The target is a bacterial DUF6504 domain-containing protein, or possibly one domain of it: MTFETIDEPIEVITYFDKKQMKPIRFRWRDRAYRVAAINGIWYDIKGRNREYHFHVATRESGSFELIYDSGDFVWKLGRVCLDD

The starting binder is an antibody Fv, with heavy (HC) and light (LC) variable domains: VH: DVQLQESGPSLVKPSQTLSLTCSVTGDSITYGFWSWIRKFPGNRLEYMGYVSSSGNAYYNPSLKSRISITRDTSKNQYYLDLNSVTTEDTATYYCANVFQFYWGQGTLVTVSA VL: DIVLTQSPATLSVTPGNSVSLSCRASQSVSKPLHWYQQKSHESPRLLIKYADQLESGIPSRFRGRGRGTRFRLSINSVETEDFGMYFCQQLYNFPLTFGGGTKLEIK

The two are predicted to dock like this:
């Protein structure tokens, strides 16, 4: 089983506190997923903006790469590793 | 505090099945990818496979049908069974969640007559 | 399988000198490339995650860089506690393979 590239827009409930932004839940293809752990955060430069990558594990199963574009304030699902 | 602890025999005879248990405290194995990794004499590391939240498992093709990884969520434990061992299976075996960077302390299993 | 090739296999160094360790992937692994230190009879200790992020509690003399297929771990001014094995691991595609390791030893 390998990570699959999805590259689809998604809806994400995002929590901001004084020093961090983190995804807590997202919806993909009419299923809701609850973030159980953030395994890594990194960013790439995209023009004048940053694309933030969140490698997350969910309570529903699998590993997801959630990508936030700081320029247009949208989330997308990059890669997934599902076991069902 | 998350802790992973391997347990099982330290000596196994050739052709037998090597069976190990990983006991997890401080987190539930219900989520994520719970792996077995081994280190051979000579310091080579091999990723053996994982079991996940749905109970499905991934096995490294190098181990083919010799390996089984299972779990018991009521005990918060997951298991390794490696069939038909030879002396080449002598290694230190680790349970790990590599995406969370959690490692057990490892257990040396020697395969000899 | 993605093969990670580490070089050199052994690196002898006098404490105080600086070193650079190489990890090369047979195909791109993007940023999910991690560096571990392992001393005899211990579990691997995470040093660098996602190629260049220093793990909390790791001295700043450790620095990672790279992306794609070529990665390096630098240790500025090696200290005596730094001797041991160093491994890279990729978490990009299964199986989640390790490099063959570099042994850092006292000269």
């Amino acid at each position: 089983m390998t990570f699959e590239t999805i590259d689809e827009p998604i809806e994400v409930i995002t929590y901001f506190d004084k020093k961090q932004m983190k995804p807590i839940r997202f919806r993909w293809r009419d299923r809701a997923y609850r973030v159980a752990a953030i395994n890594g955060i990194w960013y790439d430069i995209k023009g004048r903006n940053r694309e933030y990558h969140f490698h997350v594990a969910t309570r529903e199963s699998g590993s997801f790469e959630l990508i936030y574009d700081s320029g247009d304030f949208v989330w997308k699902l990059g890669r997934v590793c599902l076991d069902d | 505090d998350v802790q992973l602890q391997e347990s099982g025999p330290s000596l196994v005879k050739p052709s037998q099945t090597l069976s190990l248990t990983c006991s997890v405290t401080g987190d539930s194995i219900t989520y994520g990818f719970w792996s077995w990794i081994r280190k051979f004499p000579g310091n080579r590391l091999e990723y053996m496979g994982y079991v996940s939240s749905s109970g499905n498992a991934y096995y490294n093709p190098s181990l083919k049908s010799r390996i089984s990884i299972t779990r018991d969520t009521s005990k918060n434990q997951y298991y390794l069974d490696l069939n038909s061992v030879t002396t080449e299976d002598t290694a230190t075996y680790y349970c790990a969640n590599v995406f969370q960077f959690y490692w057990g302390q490892g257990t040396l299993v020697t395969v000899s007559a | 399988d993605i093969v990670l090739t580490q070089s050199p296999a052994t690196l002898s160094v006098t404490p105080g000198n600086s070193v650079s360790l190489s990890c090369r992937a047979s195909q791109s692994v993007s940023k999910p490339l991690h560096w571990y230190q392992q001393k005899s009879h211990e579990s691997p200790r995470l040093l660098i995650k996602y190629a260049d992020q220093l793990e909390s509690g790791i001295p700043s003399r450790f620095r990672g860089r790279g992306r794609g297929t070529r990665f390096r771990l630098s240790i500025n001014s090696v200290e005596t506690e730094d001797f041991g094995m160093y491994f890279c691991q990729q978490l990009y595609n299964f199986p989640l393979t390790f490099g063959g390791g570099t042994k850092l030893e006292i000269k």

The site spans the target's strand residues Ala36 to Asp44, nearby His55, Ser63 and Arg79, and loops including Met1, Phe3, Asp83 and Asp84. Binder residues are marked HC or LC and numbered sequentially along each chain, not by an antibody scheme.

All structures and outcomes here are computational predictions, not experimental measurements. Each candidate carries one swap and is compared with the template, the best design up to that point.

## Candidate 1: LC Phe94

LC Phe94, in CDR-L3, packs against target Phe3. What happens on swapping Phe94 to Trp?

Result: The calculation disfavors the swap, and the template stays. No reliable pose emerges, so the new contacts are unknown. The larger indole may fit poorly where two phenyl rings met.

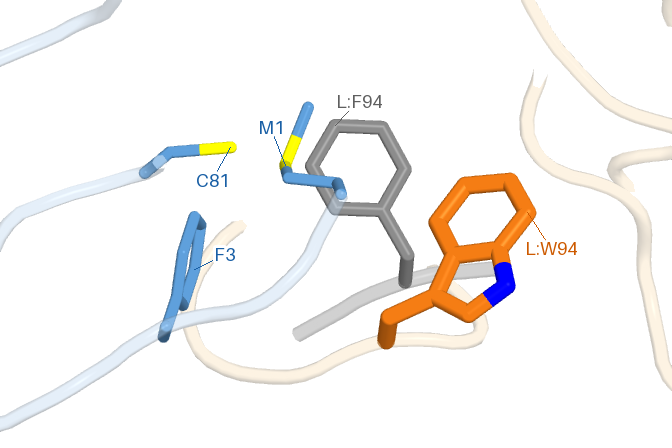
LC Phe94 to Trp near target Met1, Phe3 and Cys81, with the old side chain gray, the new one orange and target residues blue. Each close-up shows one of several predicted models, with close polar atoms joined by dashes; the text goes by what most predictions agree on, which may be fewer bonds.

## Candidate 2: LC Pro32

LC Pro32, in CDR-L1, rests against target Trp42. How does Pro32 to Ala fare?

Result: Alanine is disfavored by the calculation, and proline is kept. The candidate cannot be placed with confidence. Proline stacks well on aromatic rings and stiffens a loop, and alanine probably gives up some of both.

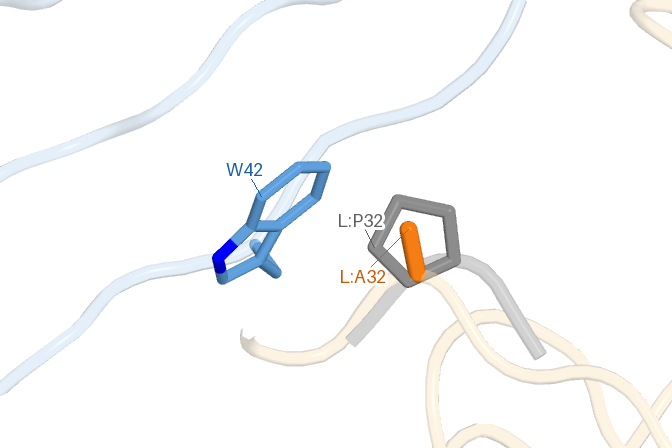
LC Pro32 to Ala beside target Trp42.

## Candidate 3: HC Tyr50

HC Tyr50, in CDR-H2, only grazes target Met1 and Asp83. What follows from Tyr50 to Phe, which removes the hydroxyl?

Result: The calculation is indifferent, so the template stands. Phenylalanine makes no lasting contact with the target, and HC Gln100 loses its hydrogen bond to target Asn39. The hydroxyl seems to contribute little in this template.

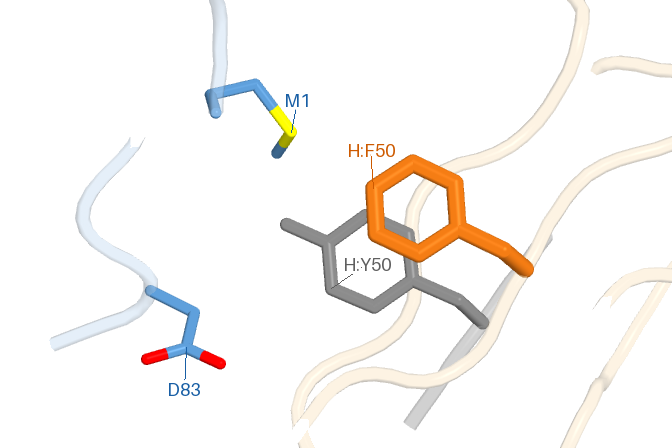
HC Tyr50 to Phe with target Met1 and Asp83.

## Candidate 4: LC Tyr92

LC Tyr92, in CDR-L3, packs against target Arg79 and hydrogen-bonds to it through its own backbone. What does Tyr92 to Phe do?

Result: This candidate is disfavored by the calculation and set aside. Its pose is uncertain. Phenylalanine could make the same backbone bond, which points to the side chain: tyrosine's polar, electron-rich ring may be the better partner for arginine.

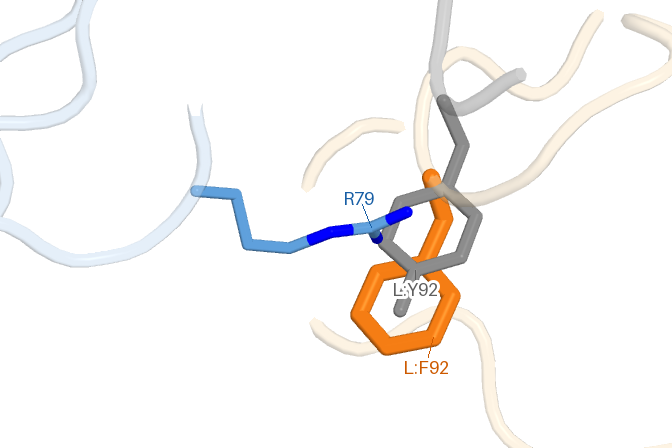
LC Tyr92 to Phe beside target Arg79.

## Candidate 5: HC Ser54

HC Ser54, in CDR-H2, forms a hydrogen bond with target Asp83. How is Ser54 to His judged?

Result: The calculation favors histidine, and this candidate becomes the template. HC His54 packs against target Ser61 in place of the bond to Asp83. The ring's longer reach may help, though trading one contact for another does not clearly explain the gain.

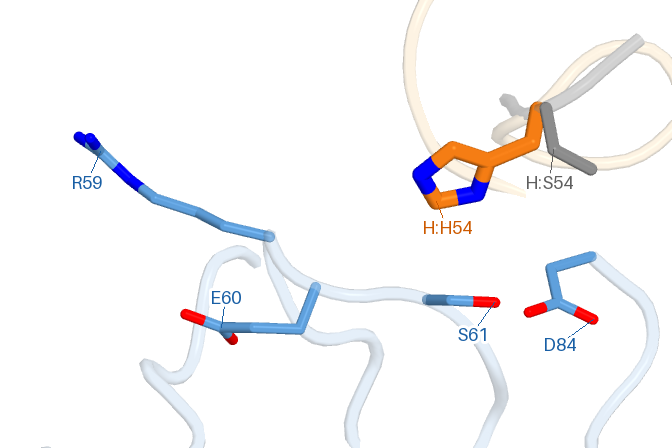
HC Ser54 to His with target Arg59, Glu60, Ser61 and Asp84, the old binder overlaid on the new pose.

## Candidate 6: LC Asn93

LC Asn93, in CDR-L3, lightly brushes target Thr2, Phe3 and Arg79. What comes of Asn93 to Val?

Result: Valine is strongly disfavored by the calculation and is not kept. No dependable pose is found, and such faint original contacts hardly account for the drop. A branched, nonpolar side chain might distort the loop between LC Tyr92 and Phe94, or sit badly near the target's arginine.

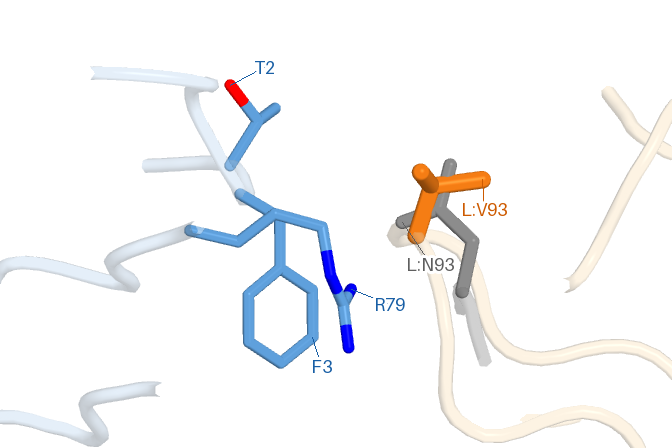
LC Asn93 to Val among target Thr2, Phe3 and Arg79.

## Candidate 7: LC Tyr92

LC Tyr92 meets target Arg79 through packing and a backbone hydrogen bond. How does Tyr92 to His compare?

Result: The calculation strongly disfavors it, leaving the template unchanged. The binder's placement is unresolved. Histidine is smaller and a weaker partner for a cation. Taken with the phenylalanine result, this suggests that neither a ring nor polarity alone replaces tyrosine.

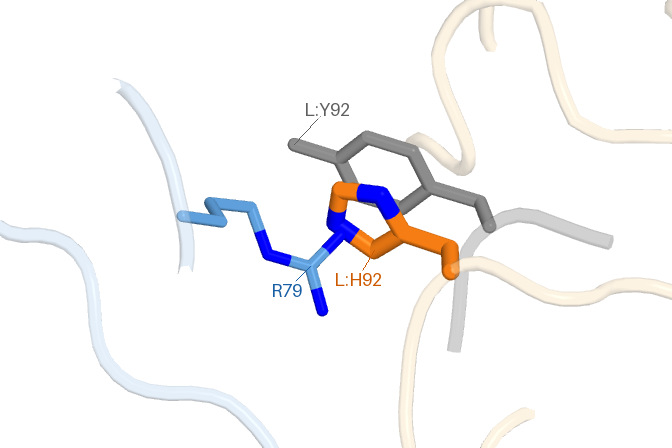
LC Tyr92 to His beside target Arg79.

## Candidate 8: HC Tyr50

In the current template, HC Tyr50 makes only glancing contact with target Met1 and Cys81. What is the effect of Tyr50 to Arg?

Result: Arginine is heavily disfavored by the calculation, so tyrosine remains. No trustworthy pose appears, although the target's acidic Asp83 and Asp84 lie nearby. Since phenylalanine was tolerated, an aromatic ring may be needed here to support the binder's own structure.

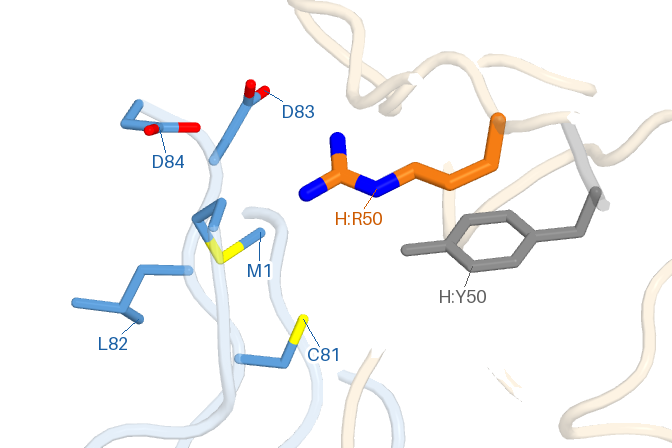
HC Tyr50 to Arg with target Met1, Cys81, Leu82, Asp83 and Asp84.

## Candidate 9: HC Phe33

HC Phe33, in CDR-H1, packs against target Ser63. What happens with Phe33 to Tyr, which adds a hydroxyl?

Result: Tyrosine is favored by the calculation and carried into the new template. HC Tyr33 packs against target Asn39, His55 and Asp84, and hydrogen-bonds to His55, Ser63 and Asp84. The likely reason is that a hydroxyl, able to both donate and accept hydrogen bonds, suits this polar cluster.

The surroundings shift too. Target Asp84 gains a hydrogen bond from HC Tyr50 and packing from HC Ser52, while HC Tyr31 moves from target Arg59 to Ala37. HC Asn56 stops packing against target Asp83, and LC Tyr50 leaves target Gly40.

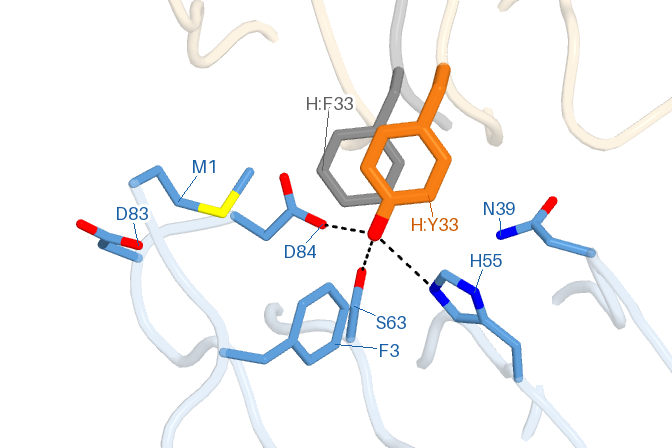
HC Phe33 to Tyr with target Met1, Phe3, Asn39, His55, Ser63, Asp83 and Asp84.

## Candidate 10: HC Tyr31

HC Tyr31, in CDR-H1, lies against target Ala36 and Ala37. How does Tyr31 to Val turn out?

Result: The calculation rates the two about equally, and the template is retained. Valine just skims target Ala37. Hydrogen bonds from HC Tyr33 to target His55 and from HC Asn56 to the backbone of target Asp83 also disappear. The contacts would suggest a cost, so the ring's packing on the alanines probably counts for little.

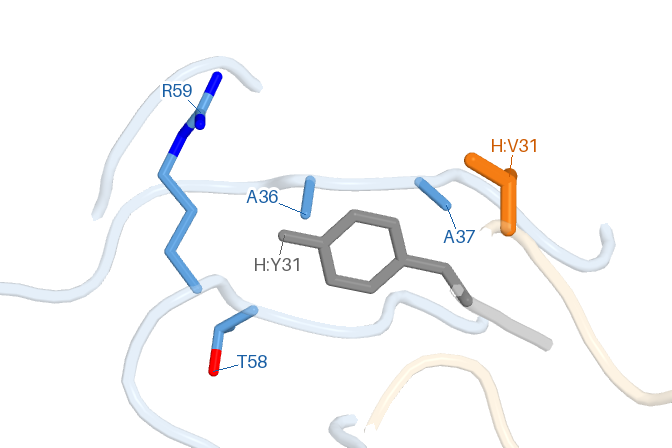
HC Tyr31 to Val with target Ala36, Ala37, Thr58 and Arg59.

## Candidate 11: LC Phe94

LC Phe94 still sits against target Phe3. What does Phe94 to Ile bring?

Result: The swap is strongly disfavored by the calculation and dropped. Isoleucine packs against target Met1 instead of Phe3. LC Asn93 gains a hydrogen bond to target Arg79, but HC Tyr31, Tyr33 and Ser52 lose packing with target Ala37, Asn39 and Asp84, respectively. With tryptophan also disfavored, the spot appears to need a flat ring of phenylalanine's size.

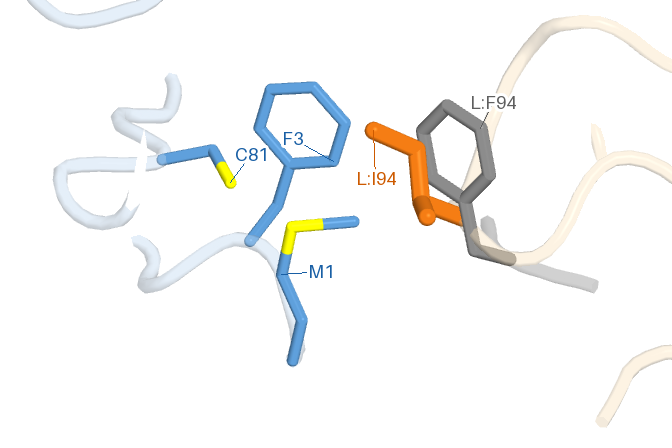
LC Phe94 to Ile near target Met1, Phe3 and Cys81.

## Candidate 12: LC Tyr50

LC Tyr50, in CDR-L2, packs against target Trp42. How is Tyr50 to Arg received?

Result: The calculation comes down strongly against arginine, and the template holds. The candidate has no convincing pose. Arginine can stack on tryptophan, but a flexible, charged chain may be a poor substitute for a rigid ring here.

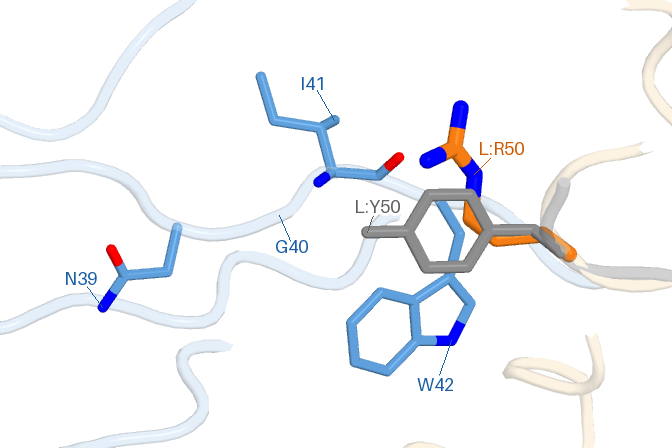
LC Tyr50 to Arg with target Asn39, Gly40, Ile41 and Trp42, the variant overlaid on the earlier design's pose.

## Candidate 13: LC Tyr50

Starting from the same contact between LC Tyr50 and target Trp42, what does Tyr50 to Phe yield?

Result: Phenylalanine is disfavored by the calculation, though less than arginine, and is not adopted. It packs against target Gly40 as well as Trp42, and LC Asn93 gains a hydrogen bond to target Arg79. These contacts do not explain the loss. Both swaps together suggest that the ring and its hydroxyl each matter.

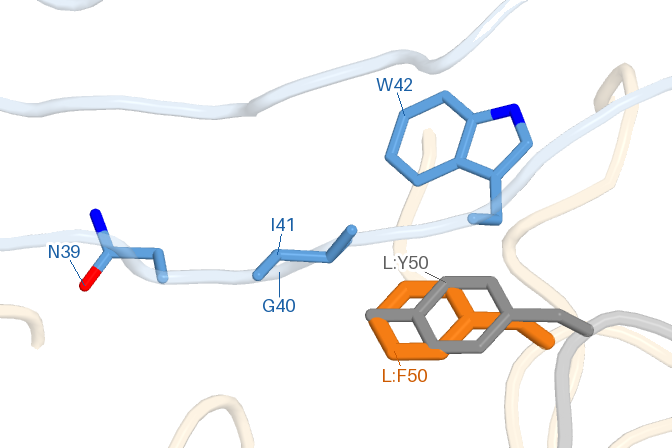
LC Tyr50 to Phe with target Asn39, Gly40, Ile41 and Trp42.

## Candidate 14: HC Ser53

HC Ser53, in CDR-H2, is now in marginal contact with target Ala57. What follows from Ser53 to Asp?

Result: The calculation disfavors aspartate, so serine stays. The new carboxylate lies close to the like charge of target Asp83. HC Asn56 regains packing with Asp83, but HC Tyr33 and Tyr50 lose their hydrogen bonds to target Asp84, and Tyr33 its packing there. Repulsion plausibly displaces the target's acidic tail.

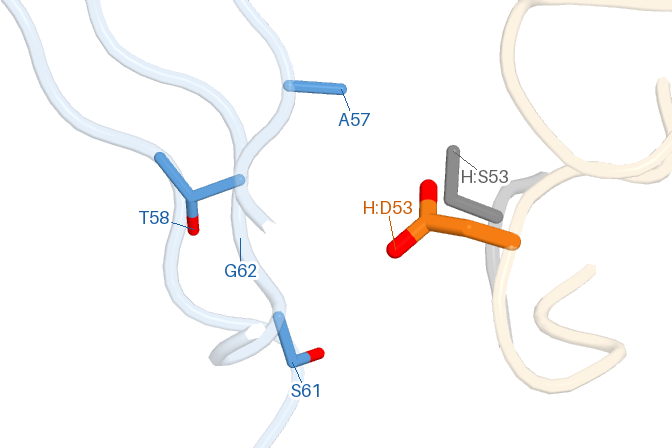
HC Ser53 to Asp with target Ala57, Thr58, Ser61 and Gly62.

## Candidate 15: LC Pro32

LC Pro32 continues to pack against target Trp42. How does Pro32 to Ala fare in a template carrying HC Tyr33 and His54?

Result: This time alanine is strongly disfavored by the calculation, and proline again remains. The pose is once more in doubt. The heavy-chain changes apparently cannot make up for proline's packing or rigidity.

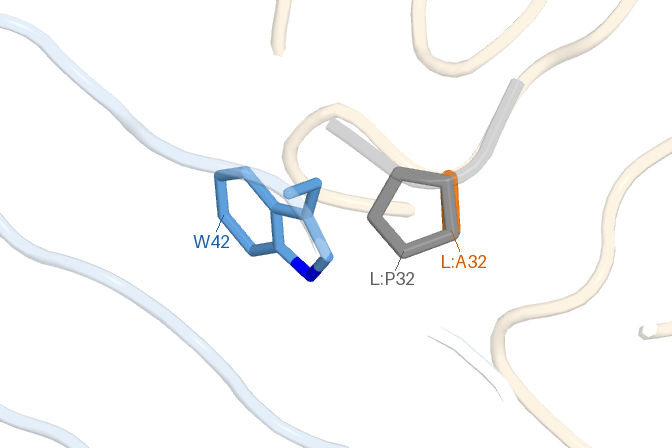
LC Pro32 to Ala next to target Trp42.

## Candidate 16: HC His54

HC His54 packs against target Ser61. What happens on swapping His54 to Ser, the starting residue?

Result: Serine is favored by the calculation, and this candidate becomes the template. It hydrogen-bonds to the backbone of target Asp83, and LC Tyr50 adds packing with target Ile41. Histidine was preferred alongside HC Phe33, so the choice seems to depend on context. With HC Tyr33 holding target Asp84, a small hydrogen-bond donor may fit the tail better.

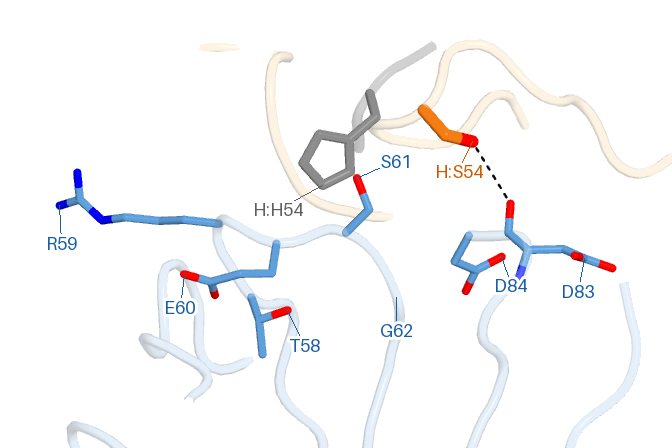
HC His54 to Ser with target Thr58, Arg59, Glu60, Ser61, Gly62, Asp83 and Asp84.

## What the predictions favor

The best design overall is candidate 16: VH: DVQLQESGPSLVKPSQTLSLTCSVTGDSITYGYWSWIRKFPGNRLEYMGYVSSSGNAYYNPSLKSRISITRDTSKNQYYLDLNSVTTEDTATYYCANVFQFYWGQGTLVTVSA VL: DIVLTQSPATLSVTPGNSVSLSCRASQSVSKPLHWYQQKSHESPRLLIKYADQLESGIPSRFRGRGRGTRFRLSINSVETEDFGMYFCQQLYNFPLTFGGGTKLEIK

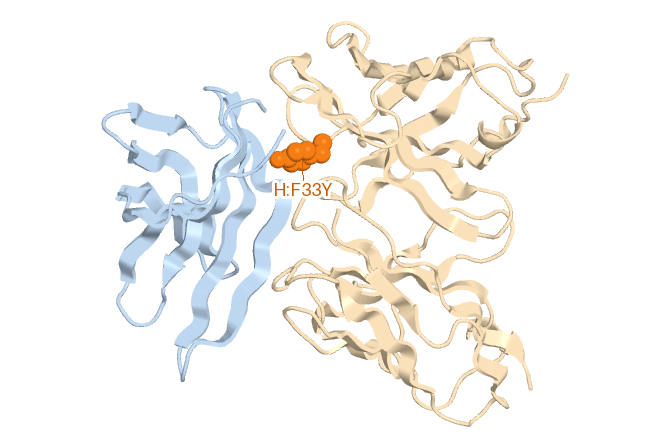
The whole final complex, with the target pale blue, the binder pale orange and side chains that differ from the start as orange spheres.

Its only net change is HC Phe33 to Tyr, yet the calculation strongly favors it over the start. The predicted interface is moderately confident.

On the heavy chain, the predictions favor uncharged hydrogen-bonding side chains. HC Tyr33 links target His55, Ser63 and Asp84, HC Tyr50 also bonds to Asp84, and HC Ser54 and Asn56 hold the backbone of Asp83. HC position 31 tolerates valine as well as tyrosine.

On the light chain, they favor the original side chains: LC Pro32 and Tyr50 against target Trp42, LC Tyr92 and Asn93 at target Arg79, and LC Phe94 against target Phe3. HC Phe99, packing against target Asn39 and His55, and the salt bridge from LC Arg67 to target Asp44 persist but are untested.

The predictions argue against negative charge at HC 53 near the acidic tail, arginine at position 50 of either chain, and valine at LC 93. They also discourage shrinking LC Pro32, replacing the ring at LC 94, or removing the tyrosine hydroxyls at LC 50 and 92.